# Fitting a minibinder to RPC9

The surface in question is mostly helical, with a stretch of loop beside it, and it mixes aliphatic and aromatic side chains with polar and charged ones. It belongs to DNA-directed RNA polymerase III subunit RPC9 from Acrobeloides nanus.

Target sequence: TLKMEVVDPTNMLLTNQEVLTLLKEVKARPQPGKRSRNHATIVHETMKYLSTSPAAAQNRQHIEKLILSVEKFKLFPFEIMQLINLRPSTQVELQLLIEEAEERLTVDQVDELLKIIKNCLPPQKKEN

Starting binder, 73 residues: MRRLLAALPGPGFYIAIAADDETGDVSIYLADADDDDDDDDPVAGLSIDRDTLEPTAVPIPASEFRRLVAAAR

Structure prediction before any mutation:
């Protein structure tokens, strides 16, 4: 069966991990003999790219934990999505993903965000 | 209606992933990085029905793709 047992706390925050999972299910399903060249290319290239990104090491529980942990920072949904997808590890990287970060977050809050990201989201290589 | 979830740079292309706010369907667009400024040129797209997982090829005009990406800001 291709059905996922998923507890999805928000429909507004579809991450790269969820896209990768969805594409794996799409690829695993039998395709009727109608495959456009663009269909196969999009699926293949997107999966290839995502498999080398932080999404490959993530699961839904990691993502849900992050979303709840950063709620107090009042980030826009697209900013939260970018944190999940890109897993920044330095202040500069994080500040590039958050609109007007220097006006919205203190240095302590940026440091706290980086710790939350590190605690909630596994690195894309080996875990520590 | 559709909301950009991610823009992923790749070798020679960009991938934009969007979700429909009403249905939750996922759209994935693959735009050629070296030539995508003609408004009439189709950007390759795939739409996946969230409930059935049925993929459908849904190309969009380059102007619509740019509008989608711009709305994420």
């Amino acid at each position: 069966t291709l059905k996922m047992e998923v507890v999805d706390p928000t429909n507004m925050l579809l991450t790269n991990q969820e896209v990768l999972t969805l594409l794996k299910e799409v690829k695993a399903r039998p395709q009727p003999g109608k495959r456009s060249r663009n269909h196969a290319t999009i699926v293949h290239e997107t999966m290839k790219y995502l498999s080398t990104s932080p999404a490959a090491a993530q699961n839904r529980q990691h993502i849900e934990k992050l979303i709840l942990s950063v709620e107090k920072f009042k980030l826009f949904p697209f900013e939260i999505m970018q944190l999940i997808n890109l897993r920044p590890s330095t202040q500069v990287e994080l500040q590039l993903l958050i609109e007007e970060a220097e006006e919205r977050l203190t240095v302590d809050q940026v440091d706290e965000l980086l710790k939350i990201i590190k605690n909630c989201l596994p690195p894309q290589k080996k875990e520590n | 209606m559709r909301r950009l979830l991610a823009a992923l740079p790749g070798p020679g292309f960009y991938i934009a992933i969007a979700a429909d706010d009403e249905t939750g369907d996922v759209s994935i667009y693959l735009a050629d990085a070296d030539d995508d400024d003609d408004d009439d040129d189709p950007v390759a797209g795939l739409s996946i029905d969230r409930d059935t997982l049925e993929p459908t090829a849904v190309p969009i005009p380059a102007s619509e793709f740019r509008r989608l990406v711009a709305a994420a800001r």

Every structure and outcome here is a computer prediction of how the two chains meet, and none is a measurement. All substitutions are in the binder. The starting design, our first running best, has no reliably predicted pose, so its residues cannot be assigned target partners.

## 1. L4P/L46P

Problem: Binder Leu4 and Leu46 lie in the first and fourth strands. What happens when both become proline?

Solution: The design ranks lower than the start and has no dependable pose. Proline lacks a backbone NH for strand pairing, so it may disturb the sheet.

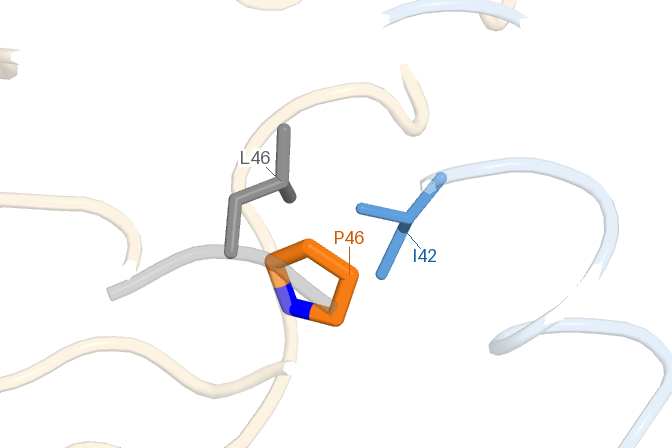
L46P near target Ile42, with the old binder laid onto the new pose, the old side chain gray, the new one orange and target residues blue. Only one of the repeated predictions is pictured each time, with dashes for its possible hydrogen bonds; the text counts only contacts that most of the models share.

## 2. I28S/P55L

Problem: Binder Ile28, in the third strand, becomes a small polar serine, while Pro55, in the fifth, becomes leucine. How does the trade fare?

Solution: It ranks lower. The pose remains uncertain, leaving no contacts to explain why.

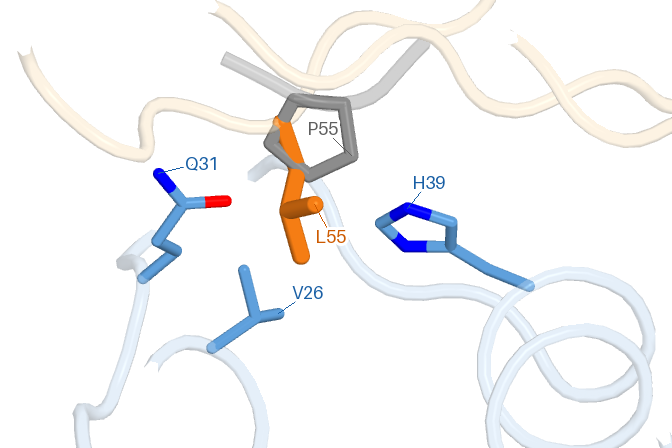
P55L with target Val26, Gln31 and His39.

## 3. I15D/L53F

Problem: What if aspartate replaces binder Ile15 in the second strand, and phenylalanine replaces Leu53 in the fifth?

Solution: The ranking falls, with placement still unresolved. Aspartate favors strands less than isoleucine does, which could contribute.

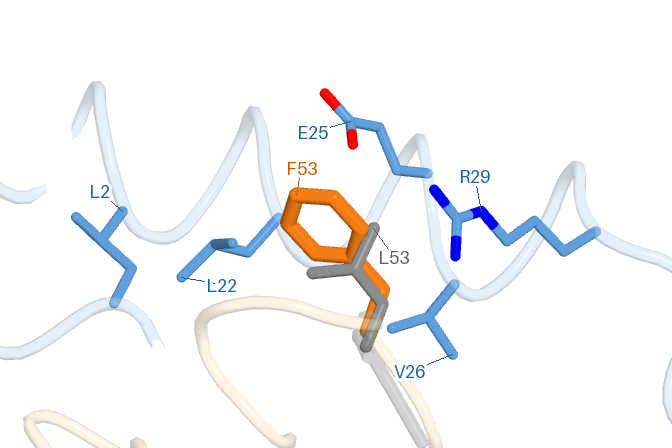
L53F with target Leu22, Glu25, Val26 and Arg29.

## 4. R3I/G45F

Problem: Binder Arg3, in the first strand, loses its charge, and Gly45, in the fourth, gains a ring. Does more hydrophobic surface help?

Solution: This pair ranks lower too. Added hydrophobicity brings no defined interface here, and the cause of the drop is unclear.

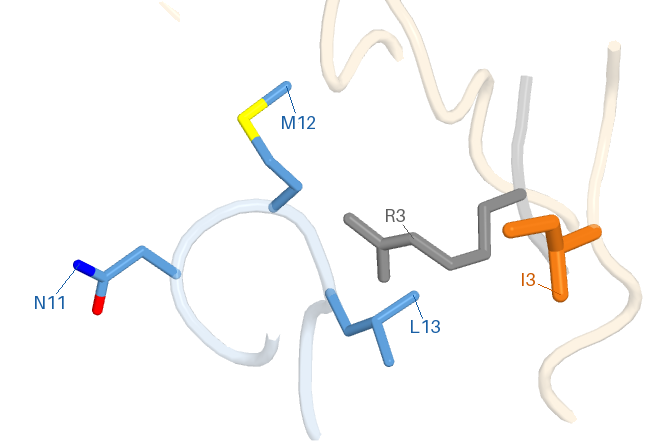
R3I with target Asn11, Met12 and Leu13.

## 5. L8W/I28F

Problem: Binder Leu8, in the first strand, and Ile28 both turn aromatic. What do the rings do?

Solution: The design ranks about level with the start. Neither ring finds a trustworthy partner, so the start remains the running best.

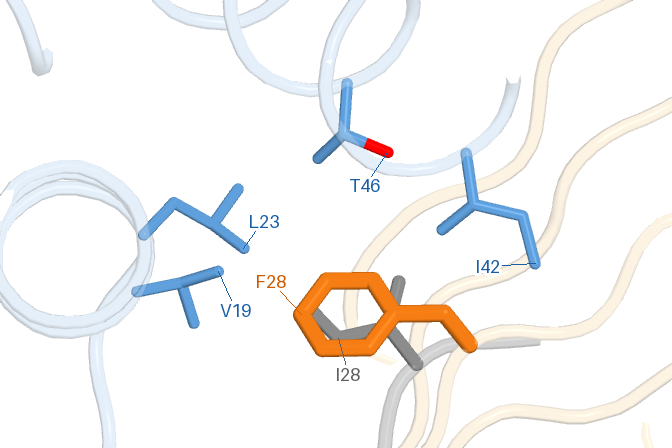
I28F with target Val19, Leu23, Ile42 and Thr46.

## 6. L5F/I28R

Problem: Suppose binder Leu5, in the first strand, becomes phenylalanine and Ile28 becomes arginine. Which way does the ranking move?

Solution: It moves lower, and the binder stays unplaced. Arginine would be costly to bury, though either substitution could be responsible.

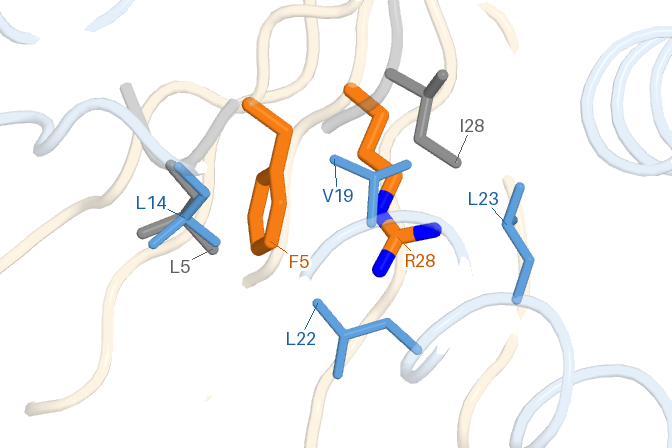
L5F/I28R with target Leu14, Val19, Leu22 and Leu23, the old binder laid onto the new pose.

## 7. R3M/A72M

Problem: Flexible, nonpolar methionine replaces binder Arg3 and also Ala72, in a loop at the chain's end. Does it matter?

Solution: The ranking is essentially unchanged, and no clear pose emerges.

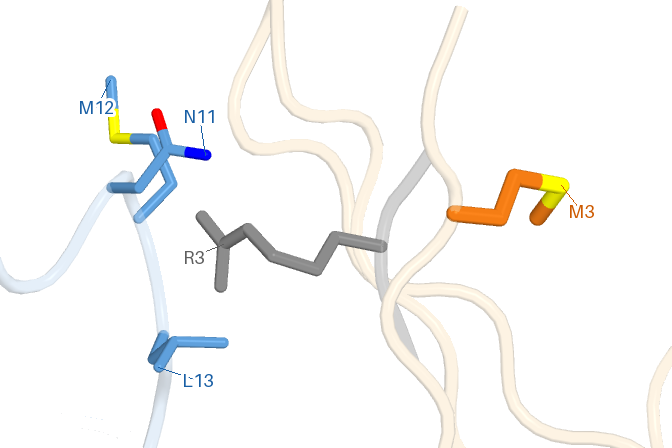
R3M with target Asn11, Met12 and Leu13.

## 8. I28M/I48A

Problem: What follows when binder Ile28 becomes methionine and Ile48, in the fourth strand, shrinks to alanine?

Solution: A lower rank follows, again without a settled pose. Losing two beta-branched residues, which favor strands, may weaken the sheet.

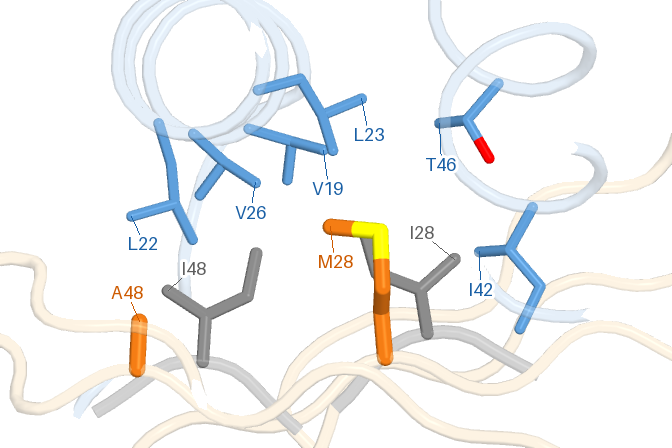
I28M/I48A with target Val19, Leu22, Leu23, Val26, Ile42 and Thr46.

## 9. R3I/I48V

Problem: Binder Arg3 becomes isoleucine, and Ile48 loses one carbon but keeps its branching. Where does this land?

Solution: It ranks roughly alongside the start, which stays the running best. With neither firmly placed, the tie says little about fit.

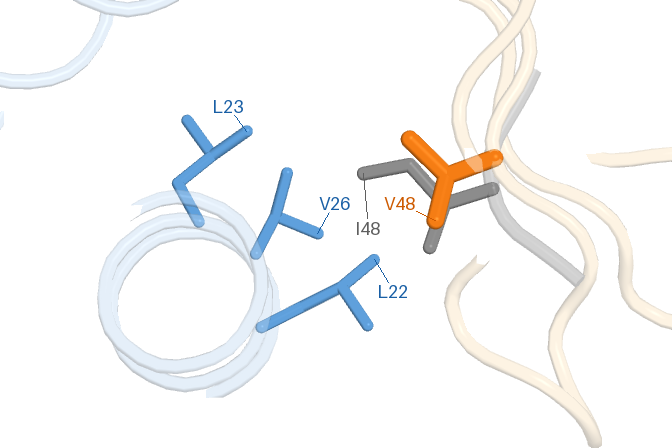
I48V with target Leu22, Leu23 and Val26.

## 10. L30F/L46K

Problem: Binder Leu30, in the third strand, takes a ring, and Leu46 takes a positive charge. What is the effect?

Solution: The design ranks lower, with no reliable contacts to show whether bulk or charge is to blame.

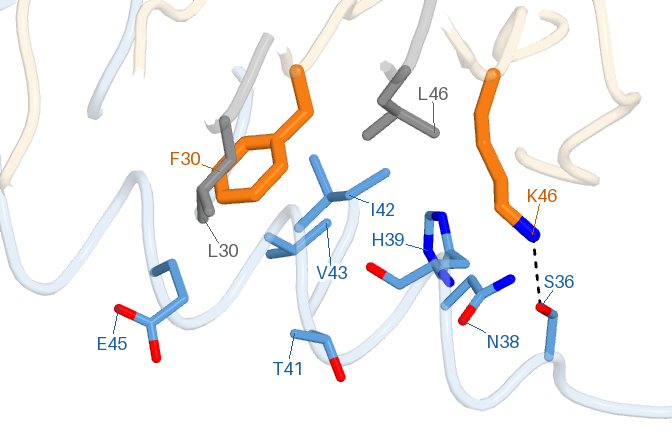
L30F/L46K with target Asn38, His39, Thr41, Ile42 and Glu45.

## 11. L8F/P55V

Problem: Binder Leu8 becomes phenylalanine and Pro55 becomes valine, at opposite ends of the series of strands. How does this compare with the start?

Solution: It ranks higher and becomes the running best, carrying both substitutions forward. A credible pose appears, with binder Phe8 against target Glu45 and Tyr49, and binder Val55 against target Val26. The ring plausibly suits the tyrosine and the glutamate's nonpolar stem, while valine offers a compact hydrophobic contact. Their shares of the gain cannot be separated.

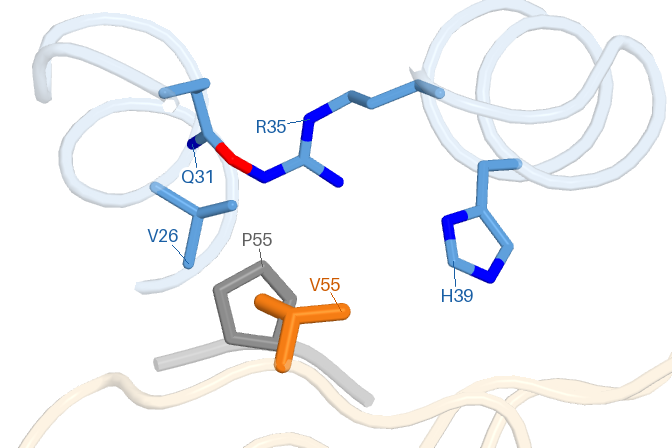
P55V with target Val26, Gln31, Arg35 and His39.

## 12. F8L/I48V

Problem: Binder Phe8 rests on target Glu45 and Tyr49, and binder Ile48 on target Val26. What if both get smaller?

Solution: The design ranks lower than the running best. Its pose becomes uncertain, so Val55 cannot secure it in this setting. Either smaller side chain may leave a gap.

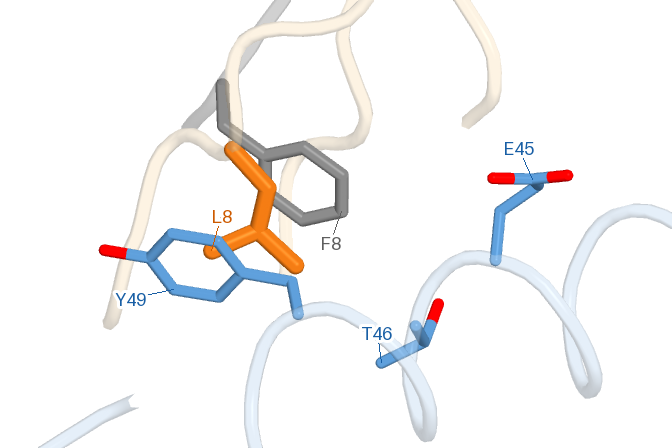
F8L with target Glu45, Thr46 and Tyr49.

## 13. F8Y/I28V

Problem: Binder Phe8, beside target Glu45 and Tyr49, gains a hydroxyl. Binder Ile28, which meets target Leu23, Ile42 and Thr46, shortens to valine. How much do such conservative changes count?

Solution: The result ranks far lower and loses its defined pose. Valine may fall short of that largely nonpolar patch, or the hydroxyl may fit poorly.

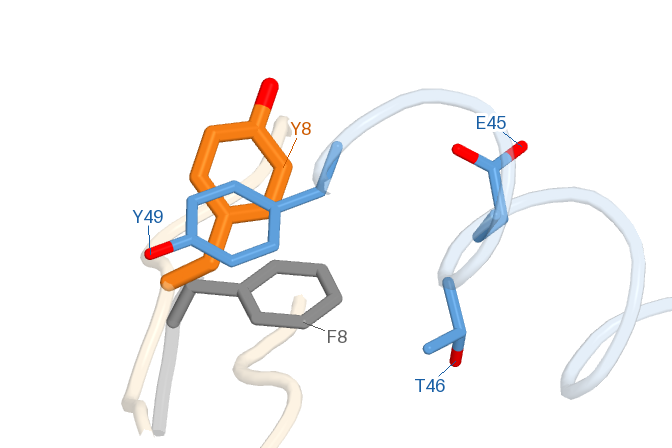
F8Y with target Glu45, Thr46 and Tyr49.

## 14. F8Y/T52Y

Problem: Tyrosine replaces binder Phe8, on target Glu45 and Tyr49, and binder Thr52, a loop residue that only grazes target Arg29. What now?

Solution: This ranks lower, without a convincing pose. F8Y is shared with design 13, which casts suspicion on the hydroxyl, though it is never tested alone.

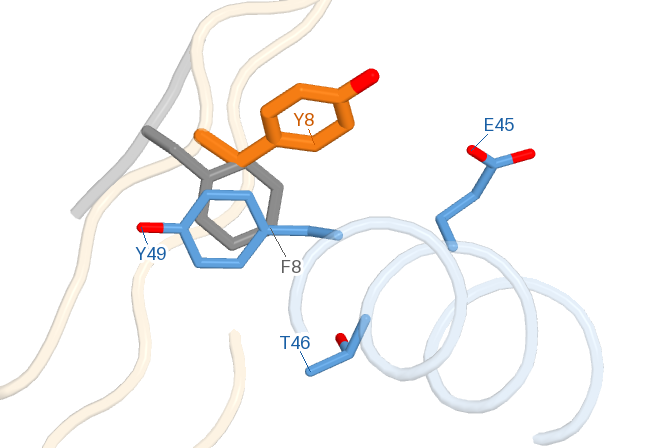
F8Y beside target Glu45, Thr46 and Tyr49.

## 15. A19I/L46W

Problem: Binder Ala19, in the second strand, touches target Leu14, and binder Leu46 lies against target His39 and Ile42. What comes of enlarging both?

Solution: The rank is much lower, and the placement is no longer dependable. Both sites already meet the target, so extra bulk may crowd them.

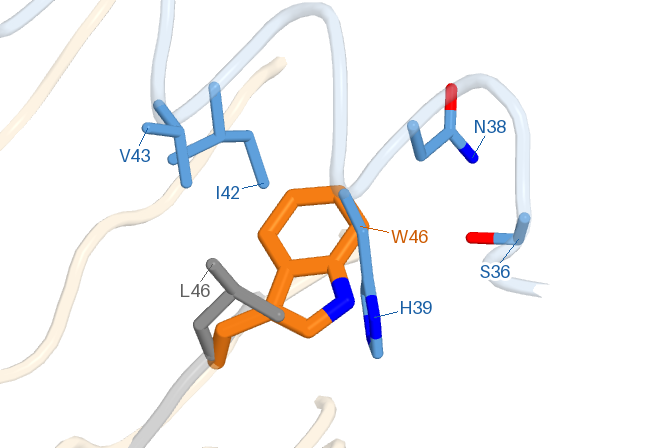
L46W with target Asn38, His39, Ile42 and Val43, the variant laid onto the earlier design's pose.

## 16. G10I/V26A

Problem: Binder Gly10, in the first strand, has no lasting target contact, while binder Val26, in the third, touches target Val19. What if the first grows and the second shrinks?

Solution: The design ranks far higher and becomes the running best. Binder Ile10 meets target Glu45, binder Ala26 meets target Leu14, and the pose shifts. Binder Leu5 moves from target Leu14 to Phe78, and binder Ile17 from target Val19 to Tyr49. Binder Ile15 gains target Ile42, while binder Ile48 leaves target Val26. Added bulk at one site and relief at the other may let the sheet settle better, but neither substitution is isolated.

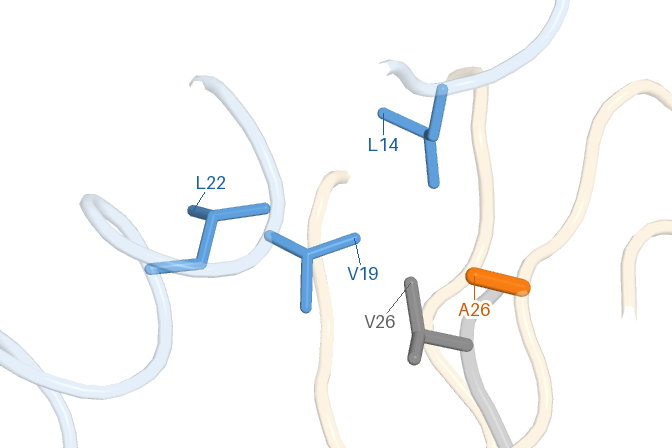
V26A with target Leu14, Val19 and Leu22.

## What the target wants

The overall best is design 16, carrying L8F/G10I/V26A/P55V. It ranks far higher than the start and has a confidently predicted interface.

Final binder: MRRLLAAFPIPGFYIAIAADDETGDASIYLADADDDDDDDDPVAGLSIDRDTLEVTAVPIPASEFRRLVAAAR

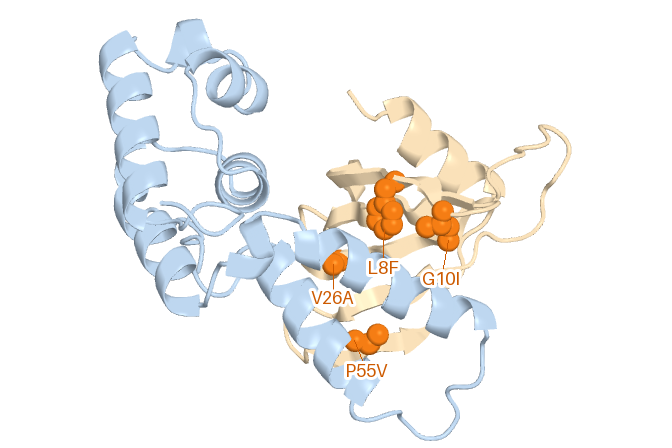
The final complex, with the target pale blue, the binder pale orange and side chains that differ from the start as orange spheres.

The predictions favor a mostly nonpolar sheet laid across the target's helices. Around target Glu45 and Tyr49, they favor phenylalanine at binder position 8, supported by Ala6 and isoleucines at 10, 15 and 17. Target Ile42 is covered by medium-sized aliphatic side chains, binder Ile15, Ile28, Leu30 and Leu46. Binder Arg3 and Leu5 lie on target Phe78.

Near target Leu14, the favored design pairs a small binder Ala26 with Ile48, while binder Arg50 hydrogen-bonds to the backbone of target Thr10 and Met12. Binder Leu53 and Val55 cover target Leu22 and Val26, respectively.

The predictions argue against leucine or tyrosine at binder position 8, polar or shorter residues at 28, aspartate at 15, and proline, lysine or tryptophan at 46. Because every substitution comes in a pair, these cautions remain inferences.